The target is a probable chorismate pyruvate-lyase from Cycloclasticus.

Target sequence: MPQQVVDWLLEPNSLTVRMKNTFDEPFSVNVLGQGLAKPLLADARYLNQRPYRYALIREVQLNINNQPFVFARTTLPRKAAHHLQELTHLGDKPLGEVIFSDPRLKRVGLDLAKIGCHQLNLQTQKMLEGQPHIWARRNAYQLNKHVFLVSEFFLPALFN

Starting antibody Fv, numbered sequentially along each chain: VH: QVQLVQSGAEVKKPGASVKVSCKASGYSFTDYTIEWVRQAPRQGLEWMGEIRIRFNYRRLNQKFKDRVTMTRDTSTSTVYMELSSLRSEDTAVYYCARGSEDIPIEYWGQGTLVTVSS VL: DIVMTQTPLSLSVTPGQPASISCRSSQSLLTGFGINDLYWYLHKPGQPPQLLIYEASNRASGVPDRFSGSGSGTDFTLKISRVEAEDVGVYYCMQDYDDPDTFGGGTKVEIK

Co-folded model of the target and the binder:
Amino acid sequence: MPQQVVDWLLEPNSLTVRMKNTFDEPFSVNVLGQGLAKPLLADARYLNQRPYRYALIREVQLNINNQPFVFARTTLPRKAAHHLQELTHLGDKPLGEVIFSDPRLKRVGLDLAKIGCHQLNLQTQKMLEGQPHIWARRNAYQLNKHVFLVSEFFLPALFN
Amino acid sequence: QVQLVQSGAEVKKPGASVKVSCKASGYSFTDYTIEWVRQAPRQGLEWMGEIRIRFNYRRLNQKFKDRVTMTRDTSTSTVYMELSSLRSEDTAVYYCARGSEDIPIEYWGQGTLVTVSS
Amino acid sequence: DIVMTQTPLSLSVTPGQPASISCRSSQSLLTGFGINDLYWYLHKPGQPPQLLIYEASNRASGVPDRFSGSGSGTDFTLKISRVEAEDVGVYYCMQDYDDPDTFGGGTKVEIK
Repeated sequence: MPQQVVDWLLEPNSLTVRMKNTFDEPFSVNVLGQGLAKPLLADARYLNQRPYRYALIREVQLNINNQPFVFARTTLPRKAAHHLQELTHLGDKPLGEVIFSDPRLKRVGLDLAKIGCHQLNLQTQKMLEGQPHIWARRNAYQLNKHVFLVSEFFLPALFN
Repeated sequence: QVQLVQSGAEVKKPGASVKVSCKASGYSFTDYTIEWVRQAPRQGLEWMGEIRIRFNYRRLNQKFKDRVTMTRDTSTSTVYMELSSLRSEDTAVYYCARGSEDIPIEYWGQGTLVTVSS
Repeated sequence: DIVMTQTPLSLSVTPGQPASISCRSSQSLLTGFGINDLYWYLHKPGQPPQLLIYEASNRASGVPDRFSGSGSGTDFTLKISRVEAEDVGVYYCMQDYDDPDTFGGGTKVEIK
């Protein structure tokens, strides 16, 4: 695994802040979708949620100069969404700006993987430039008693 | 089949502690929670708290916060609930139950009678 | 704490007749997703409690269709369309909308 990839995968703080500090071009968020949906089976099990049950799913692209560098998926279990209402009304705001400003935030889990492109939405899959697999991380964050997931998929543009 | 098997009945004196075990089988232990509920004689059900196995995280009813400890041993798929500084009012049947993020109390153990008498 | 009030405290029912149990919460259990955090349990004699209904109206696996749950917000009802001998026990509602989780006081169902 290249050192450049390691540095991004292991970022302990806001990925948004790291992107803004690394690149001079404008940062923006493209919201691909937000709503109630069934999470990936592995994510549901990791969160102690039954696999056929709904959660709030938010999918975004994190862009530099309008080019997607990161695809991100937030999985917010129903009770977490109910009690963490500010996370359900983000609009175009980066999730990182909201959660990392809260001193109670803890990262309670981190999983790293090389994953197949089919886990991304179709629009983002076009950005893979023929790559069948990409590097990803799955963060488990805790705010108060609630645990939720932020999965970040590192697109080729990030490393060029 | 989900199965929760609890340790046997206990008789304790006031001021002592009791530790009840709950051994889980038939499912992936780290994918669920274990909840504790008690029922005093001729009383209803009272939720005591939960432990999230994967994260080793507890959510406790404030009524018991200073007296209850919940631990888990993933190698044996077993949860322990310890209640300290026992009083006669702590005489009850203590149940463990499997829960999830969305259905908090689903499959119950057989119960453990704890009797506190001088 | 959310107070859960059940009525009646006991019910004596002729076999084959319907039964209806009411549960009222001290505050709304309806979430922003249209889901009520309300559950029903049956505690049969000599057995541990068992889940009957989750999220106010969904039957748990293996629960006969003579059991149904309804209601929303603060007022909930469990109905048994035809009471059978095996339905004897104490019925409890429970909420997990806010900490701590709380149960109703129970409704004892007996056969006449």

All structures and outcomes described here are computed predictions, plausible but untested by experiment.

The first step makes two heavy-chain changes, R54D and P104E, and the variant ranks far lower than the start. In CDR-H2, R54 lies against target Y46 and hydrogen-bonds to the backbone of target R45 and Y46, while P104 in CDR-H3 only grazes target K79. The variant cannot be placed reliably on the target. Aspartate cannot donate those hydrogen bonds, but losing proline could also loosen CDR-H3, so either change may be responsible.

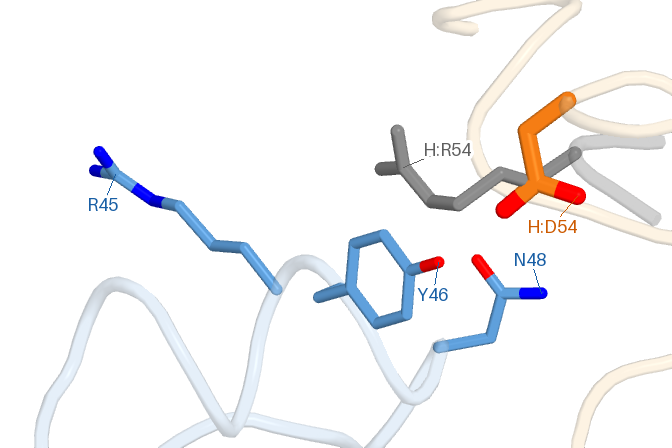
Heavy-chain R54D beside target R45, Y46 and N48, with the old side chain in gray, the new one in orange and target residues in blue. Dashes in these pictures mark polar contacts in a single prediction; the description keeps to bonds found in a majority of the models.

With heavy-chain E106Q, predicted binding is much weaker. This CDR-H3 glutamate forms a salt bridge with target R50 in the starting design, and the variant has no dependable docking. Glutamine keeps the size and drops the charge, which suggests that the charge is what counts.

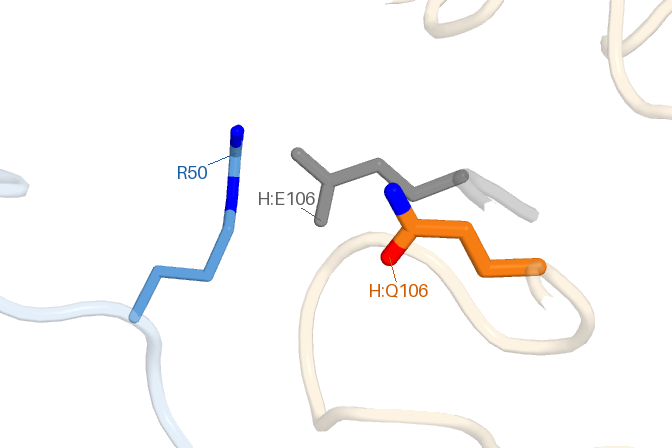
Heavy-chain E106Q and target R50.

Heavy-chain D31Y and E101H together rank far below the start. D31 in CDR-H1 rests against target R45, and its backbone hydrogen-bonds to target N48. E101 in CDR-H3 fits against target Q49 and P77, with main-chain hydrogen bonds to target N48 and K79. The new contacts are uncertain, but trading two acids for rings plausibly suits this basic surface poorly.

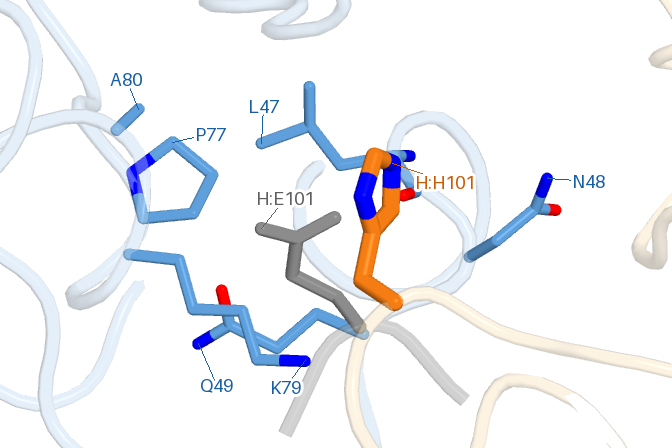
Heavy-chain E101H among target N48, Q49, P77 and K79.

The next step combines heavy-chain R52W and R54K, and is expected to give a much weaker binder. Both CDR-H2 arginines donate hydrogen bonds to the target backbone, R52 at L47 and R54 at R45 and Y46. No trustworthy complex emerges for the variant. Probably a bulky indole and a single amine cannot reproduce the bonding geometry of two guanidinium groups.

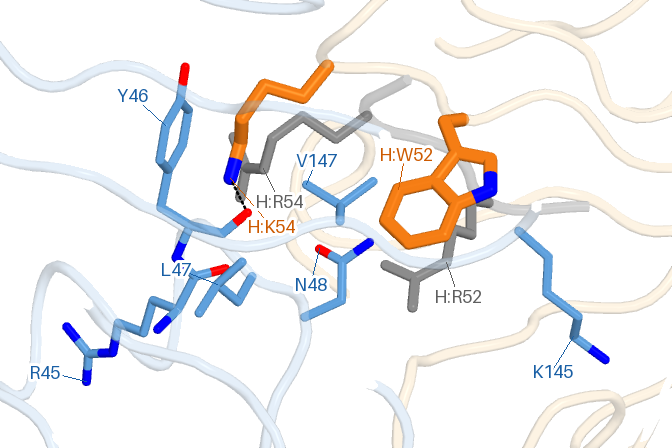
Heavy-chain R52W and R54K near target R45, Y46, L47 and V147.

Light-chain D99R ranks far lower than the start. In CDR-L3, D99 meets target K145 in a salt bridge. Arginine would put like charges together, a likely reason why the variant finds no convincing position on the target.

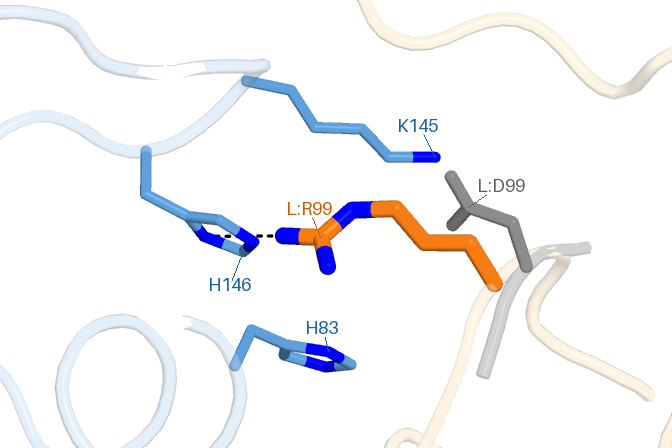
Light-chain D99R with target H83, K145 and H146.

Pairing heavy-chain D31G with R54F weakens predicted binding greatly and leaves the bound arrangement unresolved. Glycine removes the side chain that leans on target R45, and phenylalanine has no donor to offer the backbone of target R45 and Y46. Either loss could matter, and this step does not separate them.

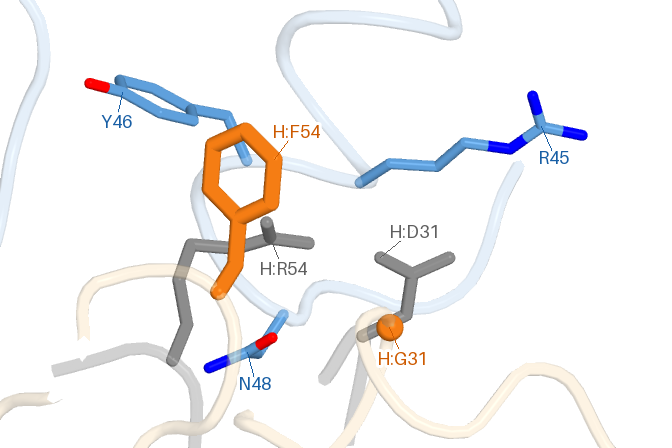
Heavy-chain D31G and R54F around target R45, Y46 and N48.

Heavy-chain E101D, made alone, ranks far lower. The charge is unchanged and the side chain is just one methylene shorter. There is no reliable structure to inspect, but glutamate's length may be needed to lie along target Q49 and P77 while its backbone engages target N48 and K79.

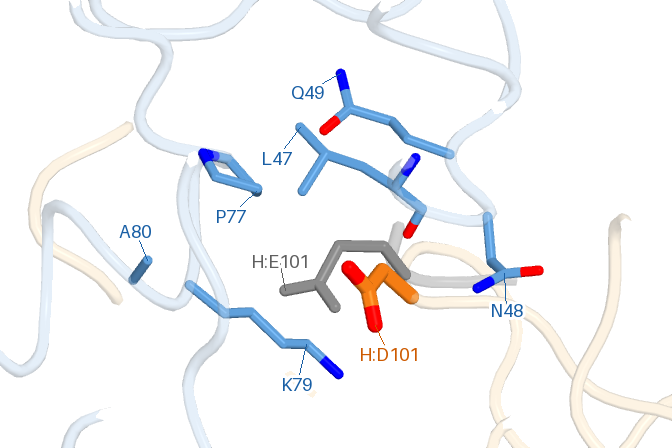
Heavy-chain E101D beside target N48, Q49, P77 and K79.

For heavy-chain R52Q, predicted binding is far weaker than for the start, which is still the running best. Glutamine can donate hydrogen bonds, but it is shorter and neutral and may not reach the backbone of target L47 as arginine does. The variant's placement is too uncertain to confirm this.

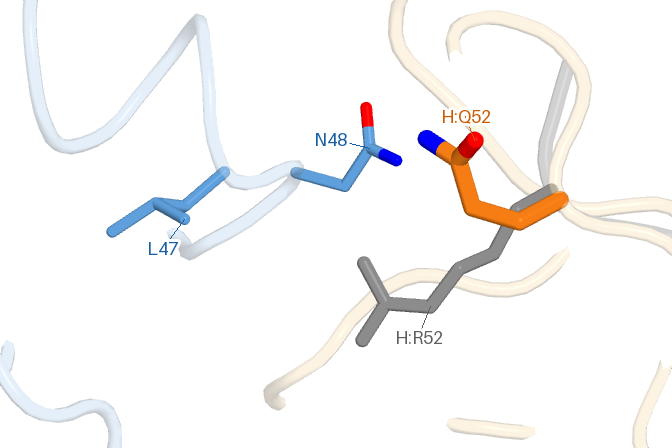
Heavy-chain R52Q with target L47 and N48.

Heavy-chain Y32I and light-chain D98G together rank far higher, and both carry forward into the running best. In CDR-H1, tyrosine and isoleucine alike only brush target N48. In CDR-L3, D98 has marginal contact with target H83, whereas G98 makes a backbone hydrogen bond to target K145, perhaps because glycine lets the loop turn more freely.

Other contacts shift as well. Target N48 exchanges its hydrogen bonds with heavy-chain T30 and D31 for ones with heavy-chain T33 and G99. Heavy-chain R52 gains contact with target V147, and heavy-chain R54 loses its bond to the backbone of target Y46. This step alone cannot divide the credit between the changes.

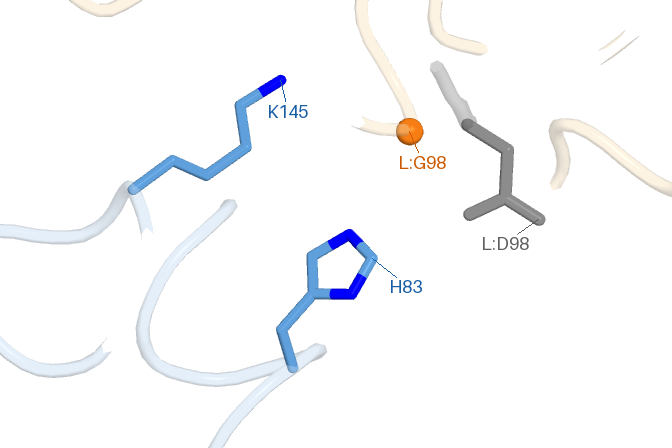
Light-chain D98G near target H83 and K145.

On this background, light-chain D99K is expected to be a much weaker binder, and no clear complex results. D99 now only skims target K145, so a broken salt bridge does not explain the drop. Since both arginine and lysine fare badly here, repulsion from the nearby target lysine is a reasonable inference.

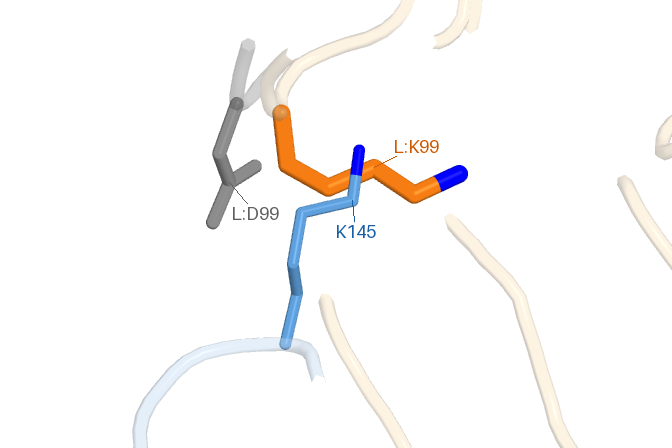
Light-chain D99K, laid onto the earlier design's pose, beside target K145.

Light-chain G98R ranks far below the running best. The backbone hydrogen bond to target K145 disappears, and arginine finds no lasting partner. Light-chain T31 also loses a hydrogen bond to target R78, and light-chain D37 loses contact with target K79. With both an acid and a base faring worse than glycine, the position seems to need backbone freedom or space.

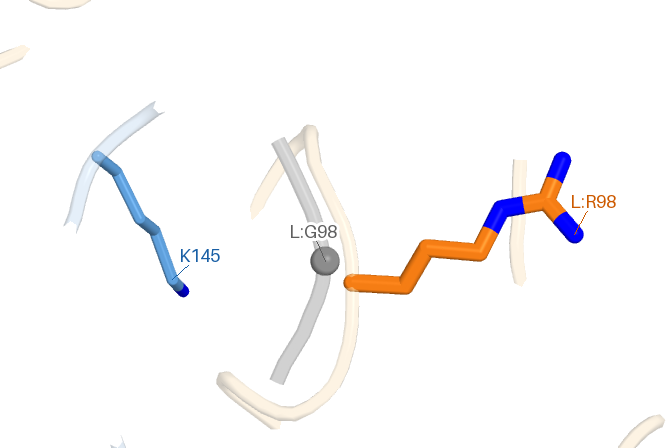
Light-chain G98R and target K145.

Heavy-chain I32Y strengthens predicted binding and becomes the running best. Either residue is peripheral to target N48, so direct contacts do not explain the gain. Tyrosine may instead shape CDR-H1: heavy-chain T30 and D31 regain their backbone bonds to target N48, and D31 again meets target R45, while heavy-chain T33 and G99 lose their bonds to N48 and S100 loses its contact there. Restoring tyrosine also isolates light-chain D98G, now the only difference from the start, as the source of the earlier improvement.

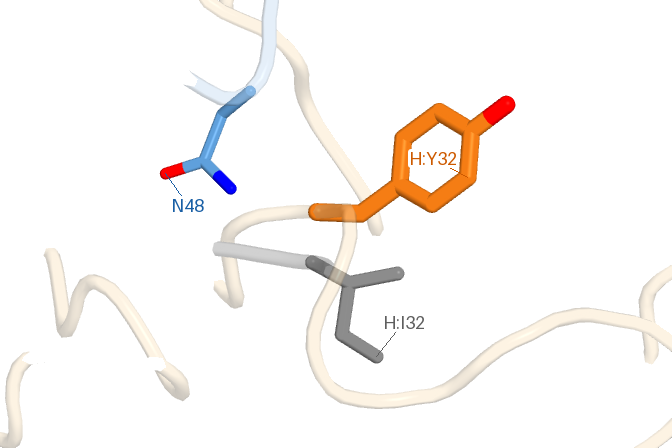
Heavy-chain I32Y next to target N48.

Heavy-chain D102E ranks lower than the running best. In CDR-H3, both acids lie against target R50, hydrogen-bond to its backbone and use their own backbone to bond with target K79. Glutamate even adds contact with target Q49 and R53, so the contacts do not account for the decline. The longer side chain may simply cost more to hold in place.

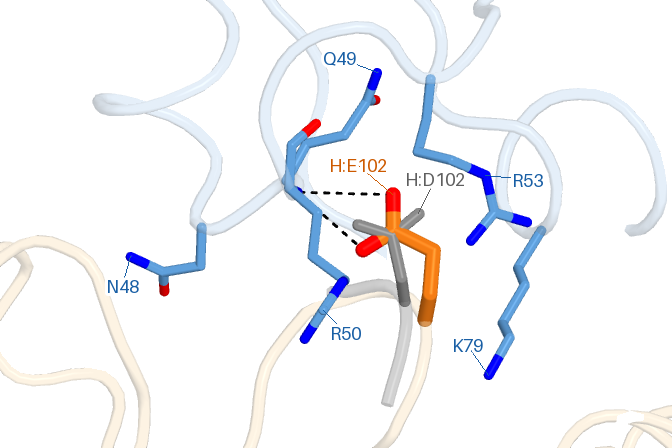
Heavy-chain D102E among target Q49, R50, R53 and K79.

With heavy-chain R54K and F55K, predicted binding is much weaker, and neither is kept. K54 stays against target Y46 but loses arginine's bond to the backbone of target R45. F55 covers target Y46, V108, G109 and A140, whereas K55 retains only Y46, adding a hydrogen bond to its backbone.

Elsewhere, new salt bridges join heavy-chain D31 and D102 to target R45 and R50, respectively, but hydrogen bonds to target N48, R78 and K79 are lost. Uncovering the hydrophobic patch is a plausible cost, although neither change is tested alone.

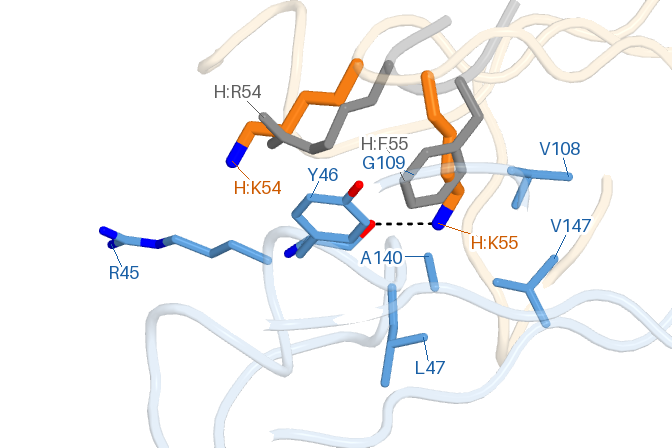
Heavy-chain R54K and F55K with target R45, Y46, V108, G109 and A140.

The overall best design carries only light-chain D98G, ranks far higher than the start and has a confidently predicted interface.

Final sequence: VH: QVQLVQSGAEVKKPGASVKVSCKASGYSFTDYTIEWVRQAPRQGLEWMGEIRIRFNYRRLNQKFKDRVTMTRDTSTSTVYMELSSLRSEDTAVYYCARGSEDIPIEYWGQGTLVTVSS VL: DIVMTQTPLSLSVTPGQPASISCRSSQSLLTGFGINDLYWYLHKPGQPPQLLIYEASNRASGVPDRFSGSGSGTDFTLKISRVEAEDVGVYYCMQDYGDPDTFGGGTKVEIK

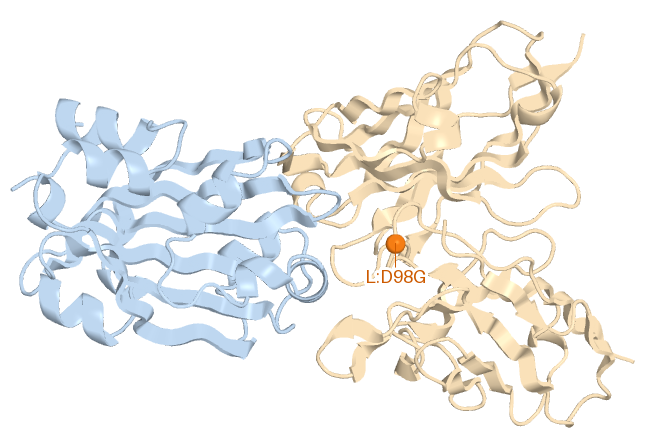
The whole final complex, with the target in pale blue, the binder in pale orange and the light-chain D98G site as orange spheres.

The predictions favor a binder that meets this basic surface with well-placed acids. Light-chain D37 pairs with target R78, light-chain E55 with target R53 and R78, and light-chain D96 with target K79. Length matters too, with glutamate preferred at heavy-chain 101 and aspartate at 102. Heavy-chain E106 and light-chain D99 are worth keeping, even though their starting salt bridges are absent from the final model.

Along target R45 to N48, the favored design uses heavy-chain R52 and R54 as donors to the backbone and heavy-chain F55 as an aromatic cover for the adjoining hydrophobic patch, though the evidence for R54 and F55 comes only from paired changes. Tyrosine is preferred to isoleucine at heavy-chain 32. Light-chain Y97 engages target H82 and H83, and glycine is favored beside it at 98, where the backbone reaches target K145. The predictions argue against positive charge at light-chain 98 or 99, and against assuming that swaps as mild as glutamate to aspartate or glutamine are harmless.